A protein surface that mixes oily side chains with hydroxyl groups and charges poses an awkward problem. Covering the oily parts is favorable, but every polar group buried along with them loses its water and needs a new partner. That was the challenge for a 120-residue nanobody aimed at a DUF493 domain-containing protein from Chitinibacteraceae.

The target sequence, which may be a single domain of that protein: MTKTTSPQSLPASARLEDLLDFPALIPAKAVSHKGVARDEFHTALLELTILHVPGFHGELISIRESSSGNYYSATLSVTVETADQFRALDAALRAHPLVKLVL

The starting nanobody: QLQLVESGGGLVQPGGSLRLSCAASGFTFSDYFMAWVRQPHGKGLEYIATIGDLGSATYYSDSVKGRFTISRDNAKNTLYLQMNSLKPEDTAMYYCARLDFYRGDVQYYKGQGTQVTVSS

This is the structural model for those sequences.
Amino acid sequence: MTKTTSPQSLPASARLEDLLDFPALIPAKAVSHKGVARDEFHTALLELTILHVPGFHGELISIRESSSGNYYSATLSVTVETADQFRALDAALRAHPLVKLVL
Amino acid sequence: QLQLVESGGGLVQPGGSLRLSCAASGFTFSDYFMAWVRQPHGKGLEYIATIGDLGSATYYSDSVKGRFTISRDNAKNTLYLQMNSLKPEDTAMYYCARLDFYRGDVQYYKGQGTQVTVSS
């Protein structure tokens, strides 16, 4: 491995389990629908994520208003035991009525 | 241009302490998870500590848990590693890394590293 001034990447697609040892701290990122209140979004994400990630709590959610306004972007800092646990959370987020998209 | 510049390495006796710093530039530091990664001479990379974008979520490998503390100062675009109770097996090149997560994949960018040598 070499100097820092250029991006360095593993092979074109590095699966989480190929780069990281588990348990691992990984972000899950979700964007709300327009008009969803910040606290409504926070509560929904907290309740959903607790079902998937033991030990998760509200201080692990960061919410920012989108640059376009009227949307919230949330980052969930989750410690997961396996990549499949993370993928299950990702799928649950994509299915949630308040979530417009998952990044 | 993305830059990660590590500093604070050196020679220290077993049981000693060091504080590593990483100056980040060329990107919005507060948007990214960051990590410390080390590489003992002739061995592979070991991810030893990860910190979330808020600075409150952390993870440590078993090899360093309880002895090392990762932290960040988003106002100064700086990542830190406080290393206490150092052991000879902590001898390695230490790298600051930005982690890019995308659709279940991860890539990383690391600095040039700073050498930590723990020896009597």
């Amino acid at each position: 491995m070499t100097k820092t001034t250029s991006p360095q990447s593993l092979p074109a697609s590095a699966r989480l389990e190929d780069l990281l040892d588990f348990p691992a701290l990984i972000p899950a990122k979700a964007v709300s629908h327009k008009g969803v209140a910040r606290d409504e979004f926070h509560t929904a994400l907290l309740e959903l994520t607790i079902l998937h990630v033991p030990g998760f709590h509200g201080e692990l959610i960061s919410i920012r208003e989108s640059s376009s306004g009227n949307y919230y972007s949330a980052t969930l800092s989750v410690t997961v035991e396996t990549a499949d646990q993370f993928r299950a959370l990702d799928a649950a987020l994509r299915a949630h009525p308040l979530v417009k998209l998952v990044l | 241009q993305l830059q990660l510049v590590e500093s604070g390495g050196g020679l220290v006796q077993p049981g000693g302490s060091l504080r590593l710093s990483c100056a980040a530039s060329g990107f919005t530091f507060s948007d990214y998870f960051m990590a410390w990664v080390r590489q003992p001479h002739g061995k592979g990379l070991e991810y030893i500590a990860t910190i979330g974008d808020l600075g409150s979520a952390t993870y440590y490998s078993d090899s360093v848990k309880g002895r090392f503390t990762i932290s960040r100062d988003n106002a100064k675009n700086t990542l830190y590693l406080q290393m206490n109770s150092l052991k000879p097996e902590d001898t390695a090149m230490y790298y600051c890394a930005r982690l890019d997560f995308y659709r279940g994949d991860v890539q990383y960018y690391k600095g040039q590293g700073t050498q930590v040598t723990v020896s009597s």

All structures and outcomes here were computed rather than measured. Residues are numbered sequentially along each chain, without an antibody numbering scheme. Each candidate carried one edit to the binder and was compared with the baseline, meaning the best design up to that point.

The first candidate, Y109W, was expected to make little difference. The binder could not be placed reliably on the target with either tyrosine or the larger tryptophan, so there were no trustworthy contacts to compare. The starting design remained the baseline.

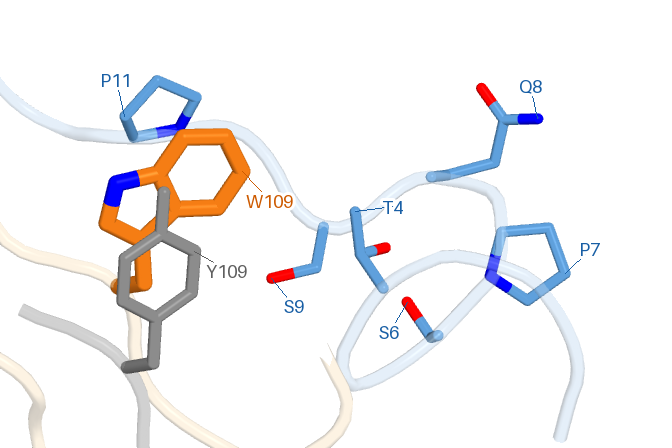
Y109W near target residues P7, Q8 and P11, with the old side chain in gray, the new one in orange and the target's residues in blue. Here and below, any dashes link polar atoms that lie close in one sampled model; the description keeps to bonds found in a majority of the models.

S56Q was predicted to neither help nor hurt. Glutamine offered a longer polar side chain than serine, but the binder's position was uncertain both before and after, and the edit was dropped.

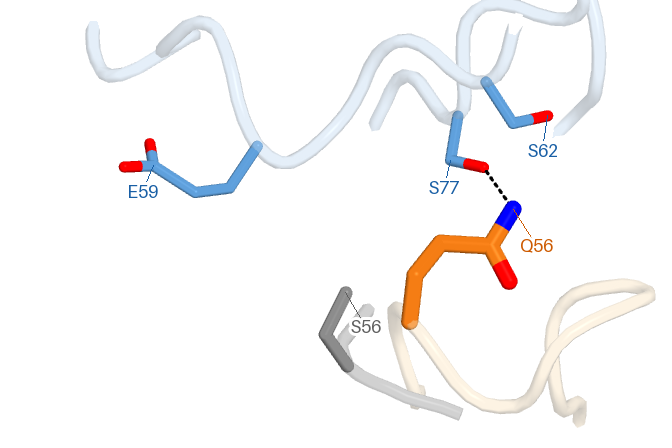
S56Q with target residues E59, S62 and S77.

With S30F, expected binding again stayed level. The phenylalanine lay against target R64, whose flat charged end can suit an aromatic ring. That contact brought no clear advantage over the poorly placed starting design, so serine stayed.

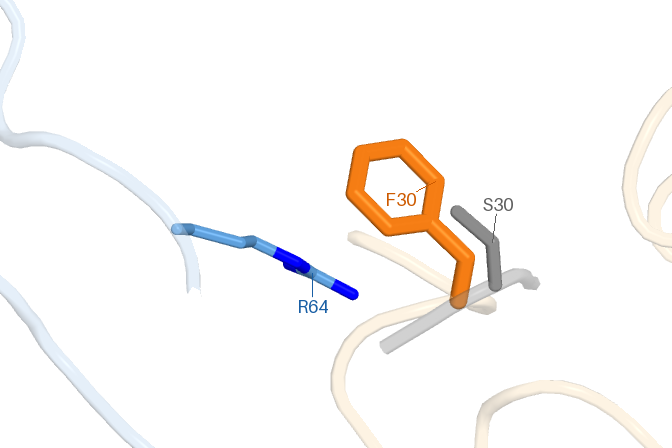
S30F beside target R64.

F101Y left the prediction essentially unchanged. Adding a hydroxyl to the ring did not resolve how the binder sat on the target, and phenylalanine was retained.

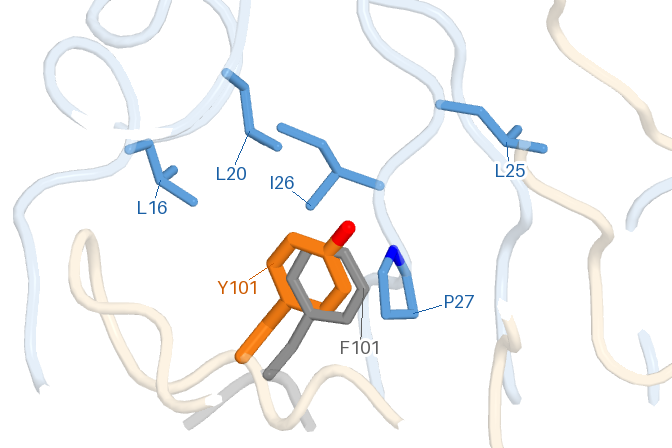
F101Y with target residues L16, L20, I26 and P27.

G52N was expected to help, and it became the new baseline. The glycine version had lacked a dependable placement, whereas the asparagine formed a hydrogen bond to S77 on a target strand. An amide can either donate to or accept from a serine hydroxyl, and this directional pairing plausibly helped settle the binder's position.

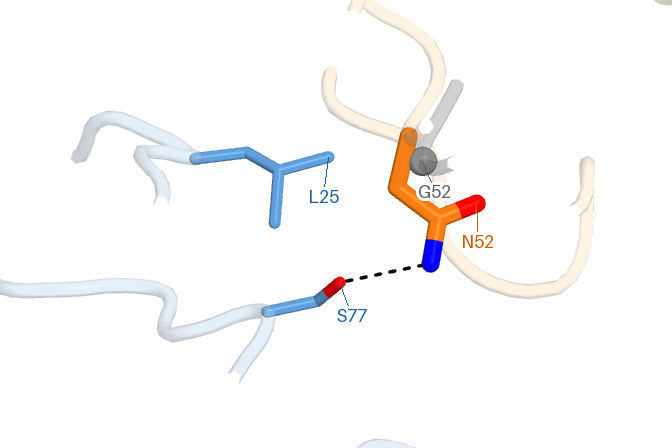
G52N with target residues L25 and S77.

On that background, D105E had no appreciable predicted effect and was not kept. Aspartate and glutamate both rested against target A14, so the extra methylene preserved the charge and the same partner.

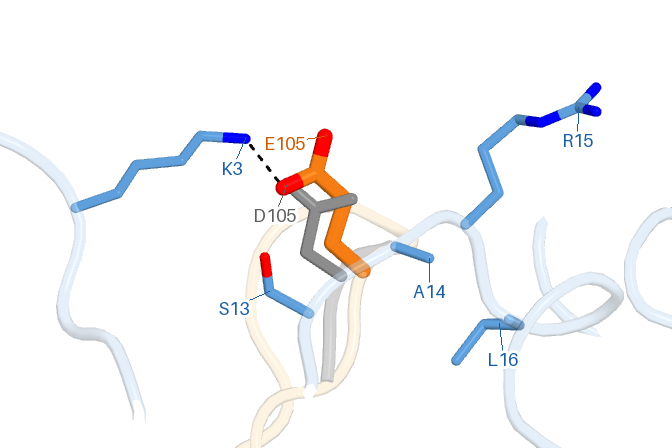
D105E near target residues S13, A14 and R15.

The same swap elsewhere, D31E, was expected to be neutral. Binder D31 had formed a salt bridge with target R64, while glutamate only grazed target K29. Losing the bridge at no evident cost suggested that it contributed little in this design, as is common for charge pairs that compete with water. The baseline kept D31.

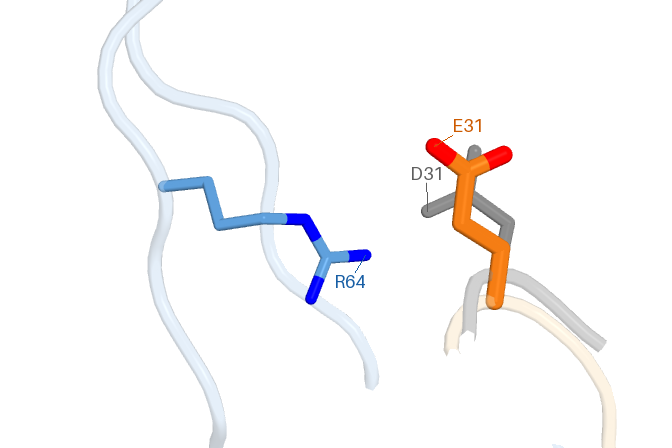
D31E with target R64.

F33N was expected to hurt. The phenylalanine had covered target L25, I26, P27 and S77, a mostly hydrophobic patch on the strands, and with asparagine the binder no longer had a reliable placement. A small polar amide was probably a poor substitute for the broad nonpolar ring, which stayed in the baseline.

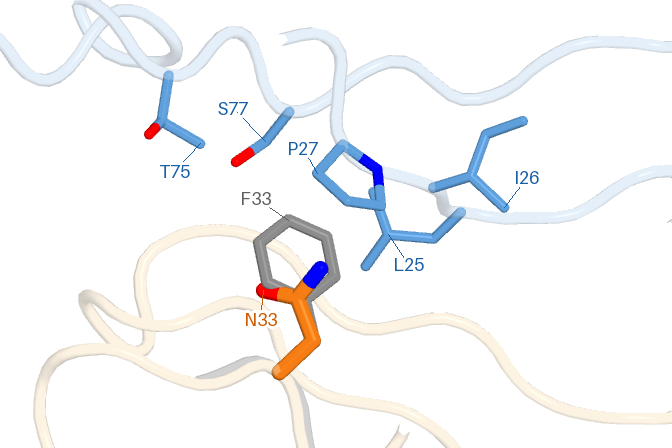
F33N laid onto the earlier design's pose, with target residues L25, I26, P27 and S77.

V106L came out about even in predicted binding. The valine had touched target L19 while its backbone hydrogen-bonded to that of target A14. Leucine reached both L19 and L20 but lacked the backbone bond, so the gain and loss may have cancelled. Valine was retained.

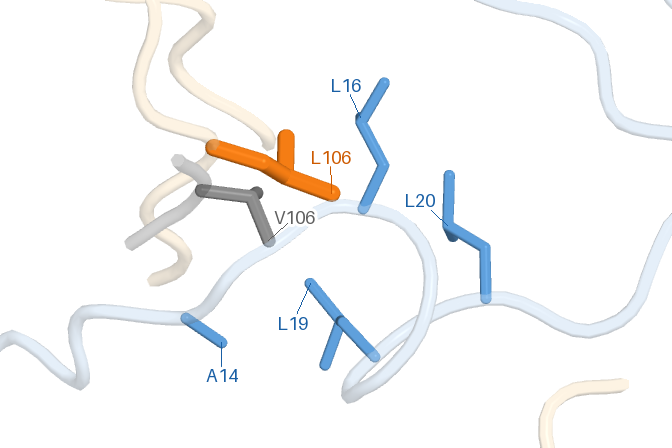
V106L among target residues A14, L16, L19 and L20.

The candidate carrying T50K was expected to hurt binding and was set aside. Threonine had made only light contact with target L25, and lysine left the binder's position uncertain. A long, charged side chain was likely hard to accommodate beside that leucine, even though the residue it replaced had touched so little.

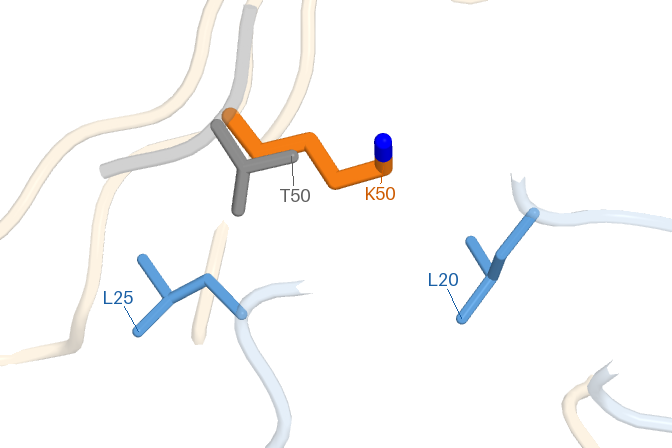
T50K with target residues L20 and L25.

No real change was expected from D105G. Aspartate had leaned on target A14, whereas glycine merely brushed A14, R15 and L16. The acidic side chain appeared dispensable at this stage, but removing it offered no gain, so the baseline held.

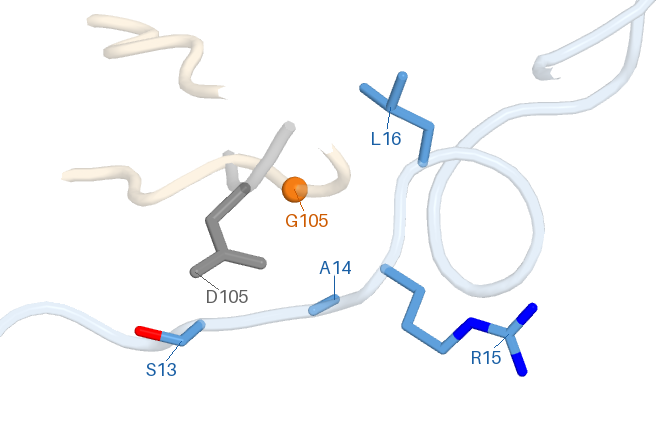
D105G alongside target residues S13, A14, R15 and L16.

Y108L was expected to help greatly, and it joined G52N in the baseline. Tyrosine had pressed against target L19, while leucine only skimmed target P11 and L19, and the binder shifted position. These lighter contacts did not explain so large a gain. One possibility is that removing the bulky ring let the rest of the interface seat better.

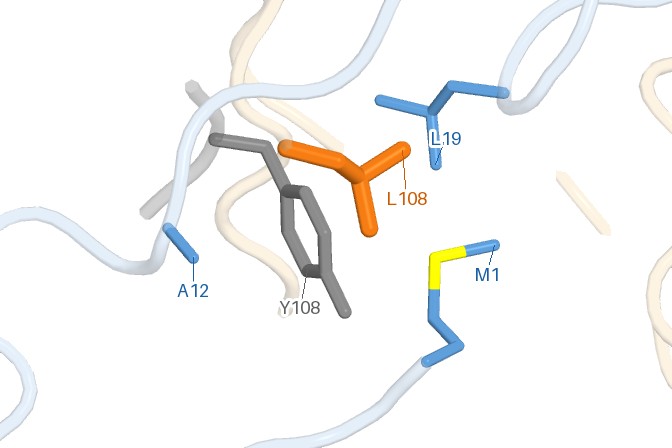
Y108L with target residues M1, A12 and L19.

D53Y was expected to hurt badly. Aspartate had sat at the fringe of target R64, T75 and S77. Tyrosine met target P27 and hydrogen-bonded to S77, and the binder moved, picking up contacts through its T50, Y59 and F101. However, binder N52 lost its hydrogen bond to S77, F33 lost contact with that serine, and Y47 left target L20. The large ring seemed to have displaced a better arrangement, and it was rejected.

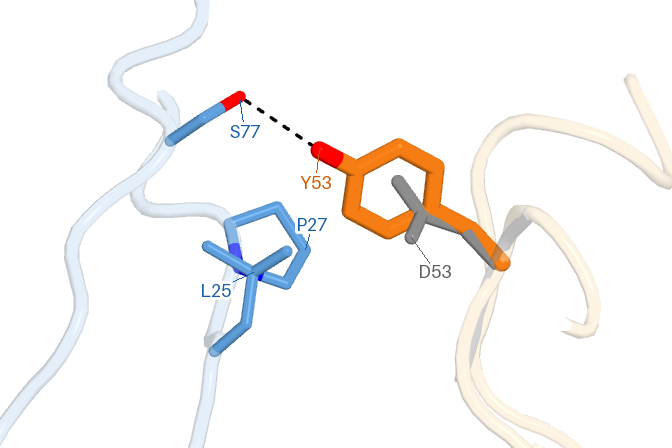
D53Y with the old binder laid onto the new pose, near target residues L25, P27 and S77.

N52Q, too, was predicted to hurt severely. Asparagine had both touched and hydrogen-bonded to target S77, but glutamine made just a glancing contact with target L25. The binder shifted toward target K29, F86 and R87, while its F33 came off L25 and I26 and its A57 came off L25. Since both side chains end in an amide, reach was the likely difference, and asparagine stayed.

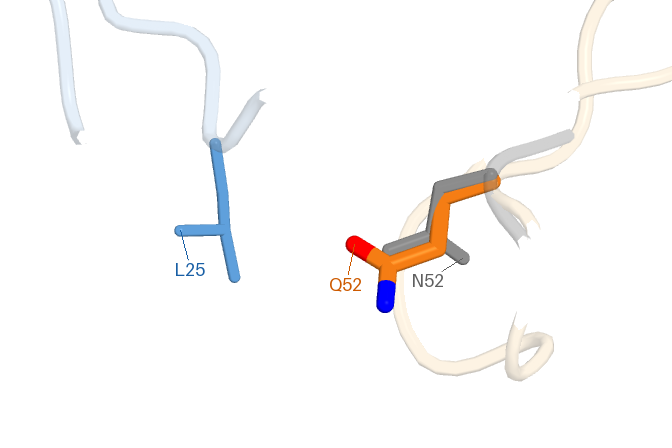
N52Q with the old binder laid onto the new pose, beside target L25.

F101R was expected to hurt a great deal. Phenylalanine had spanned the target's helical L16 and L20 and its strand residues I26 and P27. In a shifted complex, arginine touched target P27 and F86, hydrogen-bonded to the P27 backbone and formed a salt bridge with D90. Binder F33 and Q112 gained contacts, but D105 and V106 lost their hold on target A14. The new interactions apparently could not replace the hydrophobic packing and loop contacts, so the edit was discarded.

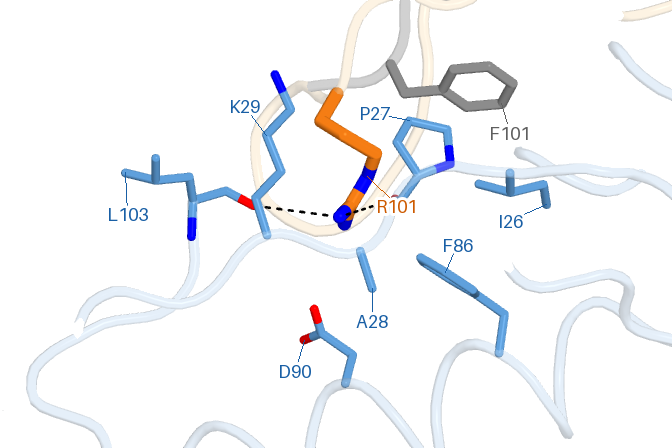
F101R with target residues I26, P27, F86 and D90.

For F33E, the expectation was that it would hurt considerably. The ring's contacts with target L25, I26, P27 and S77 gave way to a complex with no dependable arrangement, and F33 was kept. A neutral amide and an acid had now both fared poorly here, pointing to a need for nonpolar bulk.

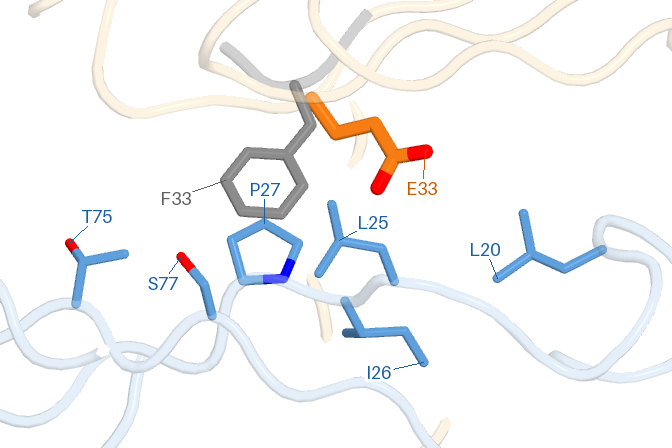
F33E with target residues L25, I26, P27 and S77.

D105E, tried again on the baseline containing Y108L, was expected to help and was carried forward. Both acids lay against target S13 and A14, so the contacts offered no clear reason. The same edit had been neutral earlier, suggesting that the shift accompanying Y108L had created a setting better suited to the longer side chain.

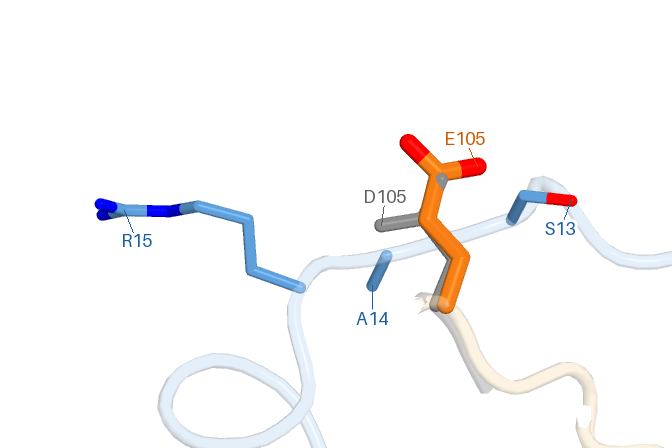
D105E beside target residues S13, A14 and R15.

Y59N was expected to hurt substantially and was not adopted. Tyrosine had rested on target P23 and T79, whereas asparagine hydrogen-bonded to the P23 backbone. Elsewhere, binder D53 gained a salt bridge with target R64, G104 a backbone hydrogen bond with L16, and L108 firmer contact with L19. Aromatic rings pack well on proline, and that broad contact was probably worth more than these additions.

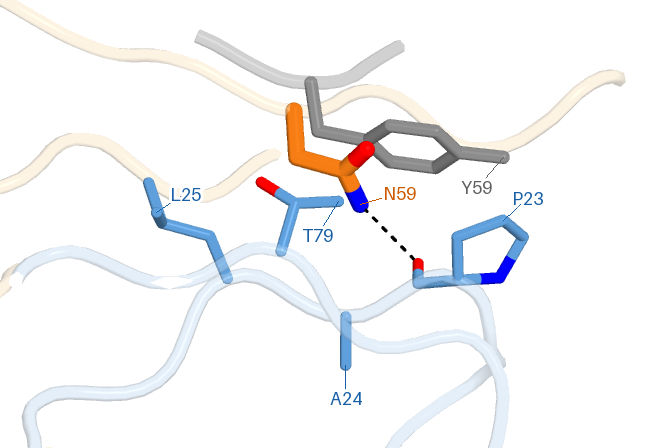
Y59N with target residues P23, A24, L25 and T79.

The best design overall was G52N+Y108L+D105E. It was predicted to bind far better than the start, with a confidently modelled interface.

Its sequence: QLQLVESGGGLVQPGGSLRLSCAASGFTFSDYFMAWVRQPHGKGLEYIATINDLGSATYYSDSVKGRFTISRDNAKNTLYLQMNSLKPEDTAMYYCARLDFYRGEVQLYKGQGTQVTVSS

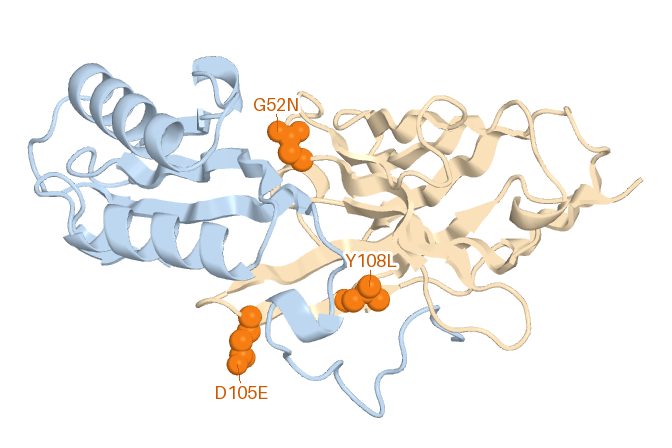
The final complex, with the target in pale blue, the binder in pale orange and the side chains of G52N+Y108L+D105E as orange spheres.

For this target, the predictions favored a binder built around aromatic packing. Binder F33 covered the target's L25, I26 and P27 strand, F101 linked that strand to helical L16 and L20, and Y59 lay over P23 and T79. Beside these rings, they favored a short amide at binder position 52, where asparagine paired with target S77 and glutamine did not.

Along the target's N-terminal loop, the preferred design had a backbone hydrogen bond from binder V106 to target A14, with binder Q107 and Y109 engaging P11. Leucine was strongly favored over tyrosine at binder position 108, and glutamate over aspartate at 105 only once that leucine was present.

The predictions disfavored polar or charged replacements for the rings at binder positions 33, 59 and 101, as well as lysine at 50 and a bulky tyrosine at 53. Several of the poorest candidates gained hydrogen bonds or salt bridges, so such bonds were a weak guide on their own. The favored designs kept the target's hydrophobic surface covered and fitted their polar contacts around it.